Mutating a Minibinder Against a LuxR-Family Regulator

The starting design was a helical minibinder of 68 residues, modelled lying across two patches of a LuxR-family two-component transcriptional regulator from Pedobacter. All structures and outcomes described here were computed, not measured.

Target sequence: MIHLAIADDQKLFRQALCLLLKHEREFCLDIQAENGPQLLQLLENAKTLPHVVLIDMDMPEMSSIELNQQLQQYFPSIKVIMLSLDSSPSLVSRMIELGASAYLLKNCDTEELISAINSVYHTGFYANHQTMQAVQYTAILKAARQKSLSEITLSITKREMQILEMICCELSTAEIAEKLYLSARTVEGHRKNLLLKTNSHNTAGLVLFAVKAGLFDLKL

Starting binder sequence: SYAERYARLSPEQQEKMDELARIMAVLQGNLGDPEVRARYQDFVDQNPEIFDLHLEMDEEEVDLRLRR

Here is the predicted structure of the unmutated complex.
Amino acid sequence: MIHLAIADDQKLFRQALCLLLKHEREFCLDIQAENGPQLLQLLENAKTLPHVVLIDMDMPEMSSIELNQQLQQYFPSIKVIMLSLDSSPSLVSRMIELGASAYLLKNCDTEELISAINSVYHTGFYANHQTMQAVQYTAILKAARQKSLSEITLSITKREMQILEMICCELSTAEIAEKLYLSARTVEGHRKNLLLKTNSHNTAGLVLFAVKAGLFDLKL
Amino acid sequence: SYAERYARLSPEQQEKMDELARIMAVLQGNLGDPEVRARYQDFVDQNPEIFDLHLEMDEEEVDLRLRR
């Protein structure tokens, strides 16, 4: 059972998402909020926290940046999916850097939304083709005058590189541990080292780093 | 905003910014094409101040968008 929250100020859209998500037997929609402050108050009073929250980019009272920062600080176990009408590559990349686990267009298919929720819950990130192209495009643009990523890459051990590649291939900690004949504790240790070395906040940040550094190649 | 800063640029800067925008639009649709990537790199190498200006203006626009 995946426990969900939604924050969106558009009542009709929020109600439509509620009906859609309630149709899925694996999902439980526990919290609906109209804005960031209401979401935070509901989370503070919740007996059980949701696993995944869907957040509209454009809500009144509190910016998406401020809301995401407060979630990262006070509710770090909650995975964040951003919903937006804006597909600008710079904005997509920025929200992933700031700790969103996925960025989806509000006009995405029902099936994509369901897939994204499942992937974020099990692996910690979701990226469709458009998101991966946005990340790759912004990385290429900036690389024309940057060289610092190669220095960080040299600090990554061979074991850490194996784990990073498996993370980019959407394997969970348990799946990685099984494939490498390691304990889950050992895999989490390597994951923490990767986060520290790459200055990344979460799994989505590690994938972003790997794409930027040319370590994970999208054959498009 | 990006539009406001663009309007304050010299005509020469505006022309170079427009050329960069056209090159970037082609790049966005052709990320795997070495000739397209080389054209982009050549432009950046020859016009580093225009590229830096674009990055600064784009980052400001993203920051404004995220505050709304």

Binder helices 2 and 3, their connecting loop and the start of helix 4 gathered around the target helix running from Gln133 to Arg145. The far end of helix 4 rested against target Ser90, Leu91 and Arg94, while binder Arg65 formed salt bridges with target Asp58 and Asp86. Each design was made by mutating the parent sequence, meaning the best binder so far. Residue numbers above 68 always belong to the target.

1. Together, Val62 to Ser, Asp63 to Ser and Arg65 to Lys rendered the modelled binder less sticky toward the target. In the parent sequence, Val62 lay against Ser90 and Arg94, Asp63 paired with Arg94, and Arg65 bridged two target aspartates. The variant could not be placed reliably, and no single mutation could be blamed.

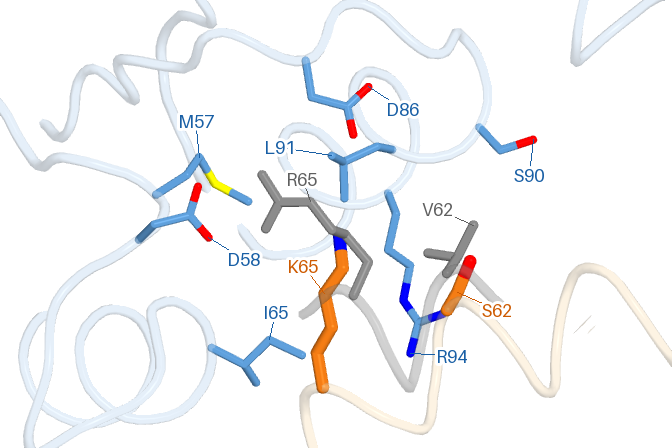
Arg65 to Lys and Val62 to Ser are overlaid on the parent pose, with old side chains gray, new ones orange, and target residues including Asp58, Asp86 and Arg94 blue. The close-ups each come from a single predicted structure, whose polar contacts are dashed; some don't hold up in repeat predictions, and the text doesn't count them.

2. After mutation of Arg65 to His, the binder showed a loss in predicted affinity. No dependable binding geometry emerged. Histidine is shorter than arginine and mostly uncharged, so it probably could not hold target Asp58 and Asp86 as arginine had.

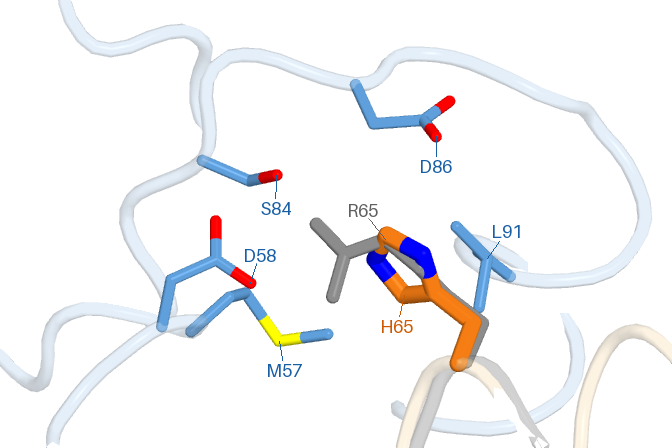
Arg65 to His is shown with target Asp58, Asp86 and Leu91.

3. Val44 to Leu was expected to weaken binding. The valine, in helix 3, sat against Ala144 and Arg145. The longer leucine may have crowded this close approach between helices, although its placement was too uncertain to confirm that.

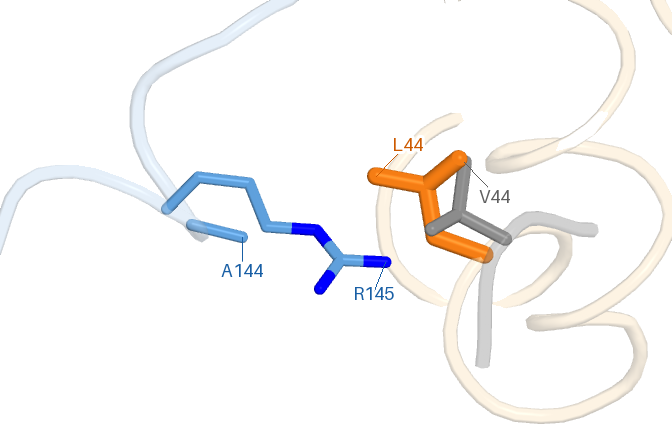
Val44 to Leu is shown beside target Ala144 and Arg145.

4. Once Tyr40 was changed to Phe, the predicted interaction was greatly strengthened. The helix 3 tyrosine had touched Leu141 and Ala144 and hydrogen-bonded to the Leu141 backbone. Phenylalanine gave up that bond, kept both neighbours and added Ile140. Removing the hydroxyl apparently let the ring settle better on this nonpolar patch. This design became the parent sequence.

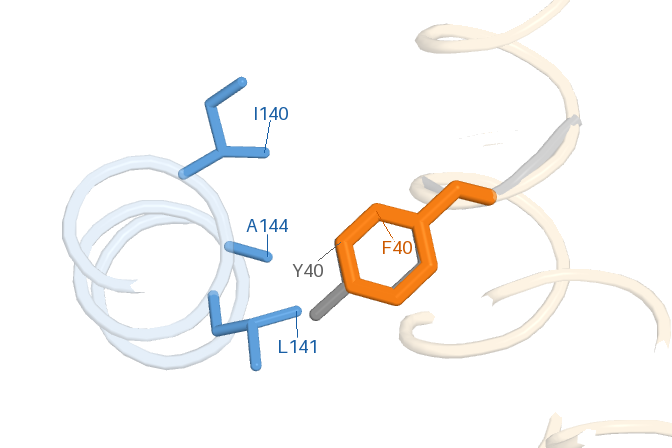
Tyr40 to Phe is shown with target Ile140, Leu141 and Ala144, the old binder overlaid on the new pose.

5. The Phe40 to Trp variant was predicted to bind far less tightly than the parent sequence. Tryptophan kept Leu141 but lost Ile140 and Ala144, suggesting that its double ring fitted the patch poorly. Contacts gained between binder Leu27 and Ile140, and between binder Glu59 and Arg94, did not compensate.

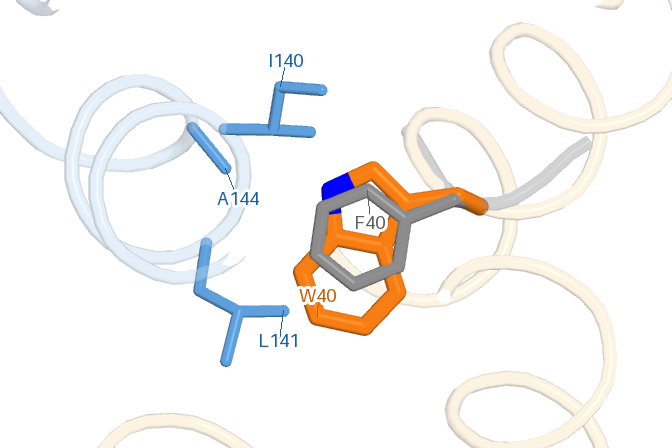
Phe40 to Trp is shown against target Ile140, Leu141 and Ala144.

6. Phe51 to Leu made the modelled binder stickier toward the target. This helix 4 position kept Arg145 and exchanged Leu141 for Ala144, while binder Leu55 took up contact with Leu141. The smaller side chain may have let the helices nest more comfortably. Leu51 was carried forward.

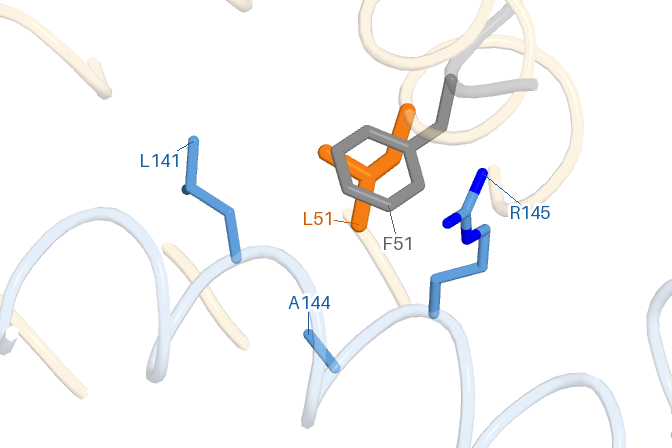
Phe51 to Leu is shown with target Leu141, Ala144 and Arg145.

7. After mutation of Leu55 to Met, predicted affinity was about level with that of the parent sequence. Methionine, similarly hydrophobic but more flexible, preserved the packing against Leu141 and Arg145 and also reached Lys142. The extra reach brought no evident benefit, and Leu55 stayed.

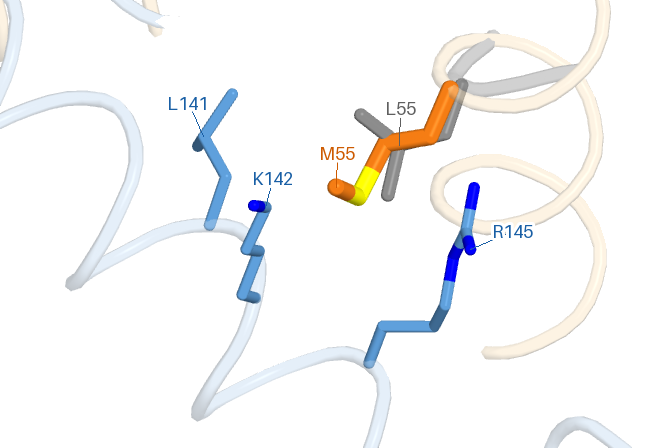
Leu55 to Met is shown beside target Leu141, Lys142 and Arg145.

8. Leu31 to Phe was expected to weaken binding severely. The leucine, in the loop after helix 2, touched Gln133, Gln136 and Tyr137. Phenylalanine kept these and added Ile140, so the contacts did not explain the loss. A rigid aromatic side chain may have been awkward to accommodate here.

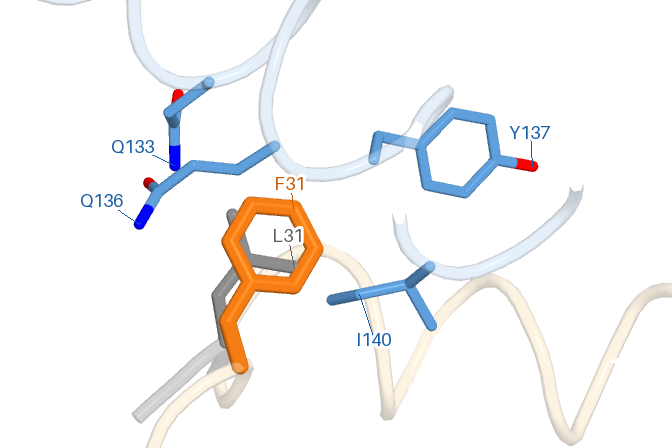
Leu31 to Phe is shown with target Gln133, Gln136, Tyr137 and Ile140.

9. Once Met24 to Leu, Leu31 to Pro and Asp63 to Glu were made, the computed interaction was strengthened. Leu24, in helix 2, kept Leu141 and gained Tyr137, which Pro31 released, while Glu63 preserved the salt bridge to Arg94. Elsewhere in the binder, Leu27 met Ile140, Gln28 met Pro89, and the Gly29 backbone hydrogen-bonded to Gln133. Proline may have steadied the loop, but its effect was not isolated. All three mutations entered the parent sequence.

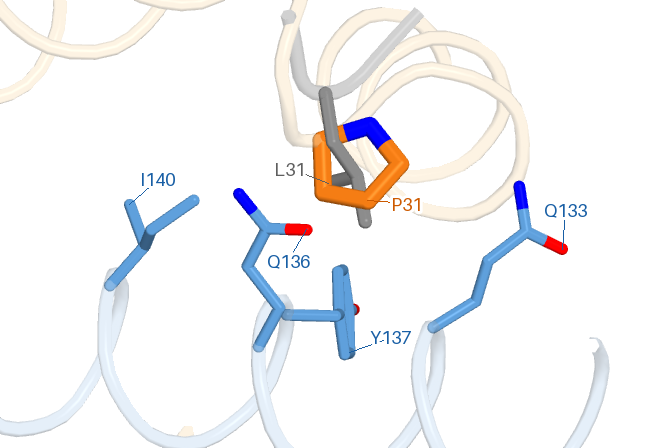
Leu31 to Pro is shown with target Gln133, Gln136, Tyr137 and Ile140.

10. The Glu59 to Ala variant was predicted to bind about as tightly as the parent sequence. By now this helix 4 glutamate paired with Arg145, whereas alanine made no lasting contact. The bridge seemed dispensable, perhaps because binder Asp52 also engaged Arg145. With nothing gained, Glu59 stayed.

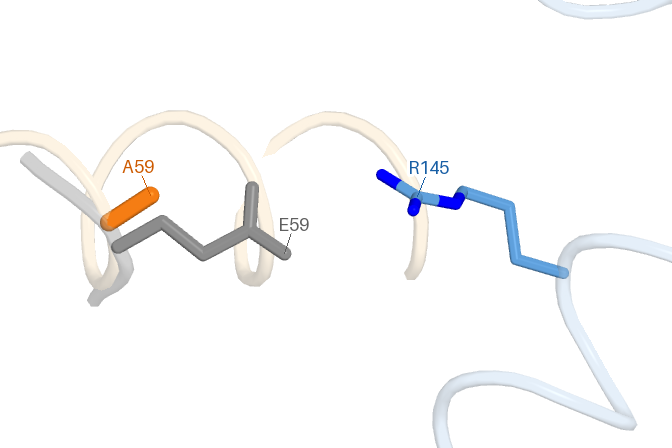
Glu59 to Ala is shown beside target Arg145.

11. Leu27 to Ile, Gly32 to Arg and Arg65 to Phe together left the modelled binder far less sticky. Leu27 had rested on Tyr137 and Ile140, and Gly32 had only grazed Gln136. The variant had no trustworthy placement. Phenylalanine could not supply the salt bridges of Arg65, a plausible cause given design 2, though the other mutations may have contributed.

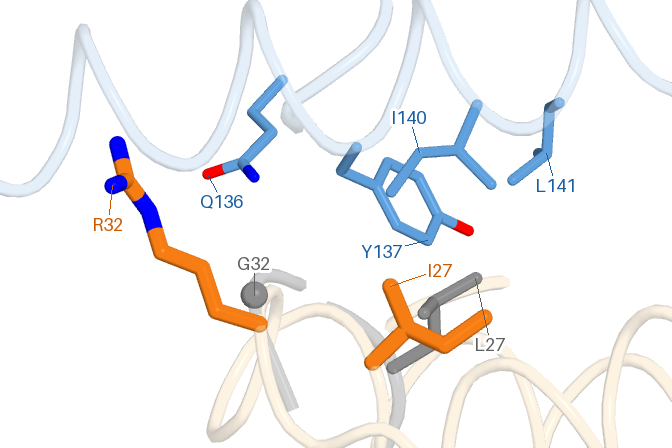
Leu27 to Ile and Gly32 to Arg are overlaid on the parent pose near target Gln136, Tyr137 and Ile140.

12. After Pro31 to Ser, Asp52 to Asn and Glu56 to Trp, the binder showed a large loss in predicted affinity. Its position on the target became uncertain. Pro31 had touched Gln133 and Gln136, Asp52 had bridged Arg145 and Lys212, and Glu56 had brushed those basic residues and Leu208. Removing negative charge there may have hurt, as might a looser loop or the bulky tryptophan.

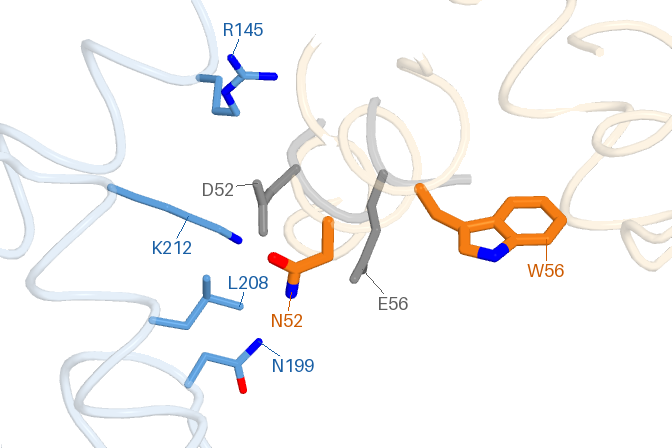
Asp52 to Asn and Glu56 to Trp are shown with target Arg145, Leu208 and Lys212.

13. Pro31 to Arg rendered the modelled binder about as sticky as before. Arginine kept both target glutamines, hydrogen-bonded to Gln136 and reached Tyr137 and Ile140. However, binder Leu27 lost Ile140 and binder Gly29 lost its bond to Gln133. The gains and losses appeared to cancel, and Pro31 remained.

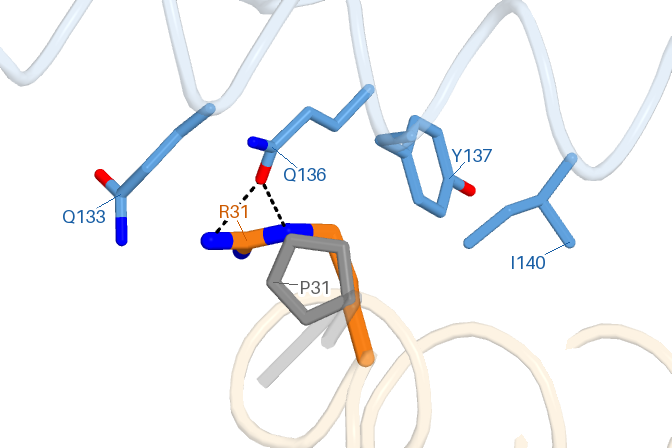
Pro31 to Arg is shown with target Gln133, Gln136, Tyr137 and Ile140.

14. Leu55 to Ala was expected to weaken binding. Alanine still touched Arg145 but fell short of Leu141. Farther along helix 4, binder Val62 lost Arg94, and binder Leu66 lost Arg94 and Met95. A sizeable hydrophobic side chain here, leucine or methionine, probably helped seat the whole helix.

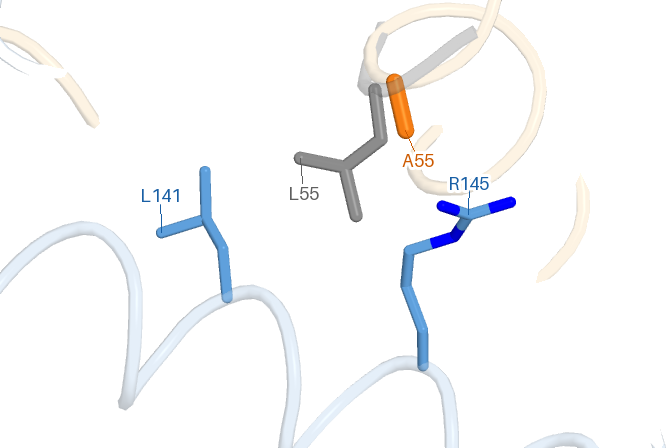
Leu55 to Ala is shown beside target Leu141 and Arg145.

15. Once Gln41 to Glu, Leu51 to Gln and Glu56 to Ile were made, the predicted interaction was severely undermined. No reliable arrangement of the complex emerged. Gln41 and Glu56 had been peripheral, whereas Leu51 had pressed against Ala144 and Arg145. Making that packing residue polar was a likely cause, but was not tested alone.

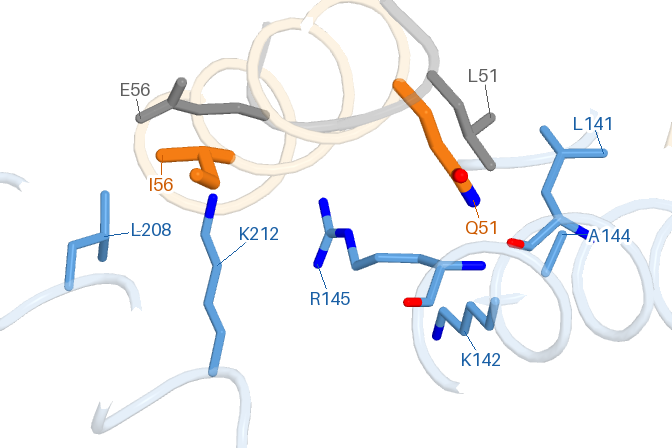
Leu51 to Gln and Glu56 to Ile are overlaid on the parent pose near target Ala144, Arg145, Leu208 and Lys212.

16. The variant carrying binder Asp58 to Tyr was predicted to bind less tightly than the parent sequence. A hydrogen bond to Ser90 gave way to simple packing, binder Val62 and Leu66 lost Arg94, and binder Arg65 lost Leu91. The large ring may have propped the end of helix 4 away from the target.

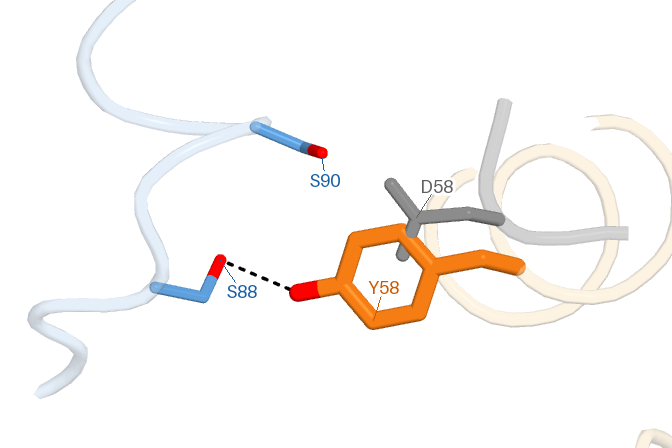
Binder Asp58 to Tyr is shown with target Ser88 and Ser90.

The best sequence overall was design 9, which was predicted to bind far better than the start and had a confidently modelled interface. It carried Met24 to Leu, Leu31 to Pro, Tyr40 to Phe, Phe51 to Leu and Asp63 to Glu.

Final binder sequence: SYAERYARLSPEQQEKMDELARILAVLQGNPGDPEVRARFQDFVDQNPEILDLHLEMDEEEVELRLRR

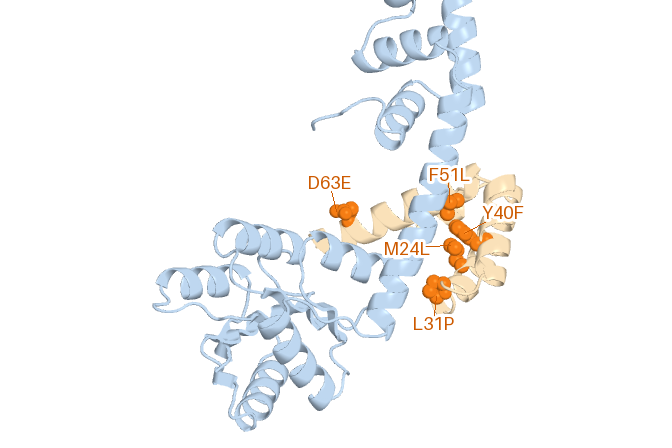
The final complex is shown with the target pale blue, the binder pale orange, and side chains that differ from the start as orange spheres.

Along the target helix from Tyr137 to Arg145, the predictions favored closely fitted hydrophobic side chains. Binder position 40 preferred phenylalanine to tyrosine or tryptophan, position 51 preferred leucine to phenylalanine, and position 55 accepted leucine or methionine. Leu24 and Leu27 extended this surface, and proline or arginine served about equally at loop position 31.

Around that core, the favored designs matched the target's polar groups. Binder Arg65 paired with target Asp58 and Asp86, binder Asp52 with Arg145 and Lys212, and an acidic residue at 63 with Arg94, although 52 and 63 were never mutated alone. Binder Asp58 hydrogen-bonded to Ser90, beside the packing of binder Val62 and Leu66 on Leu91 and Arg94. The predictions argued against replacing Arg65, enlarging Val44 to leucine, trimming Leu55 to alanine, or introducing phenylalanine at 31 or tyrosine at 58.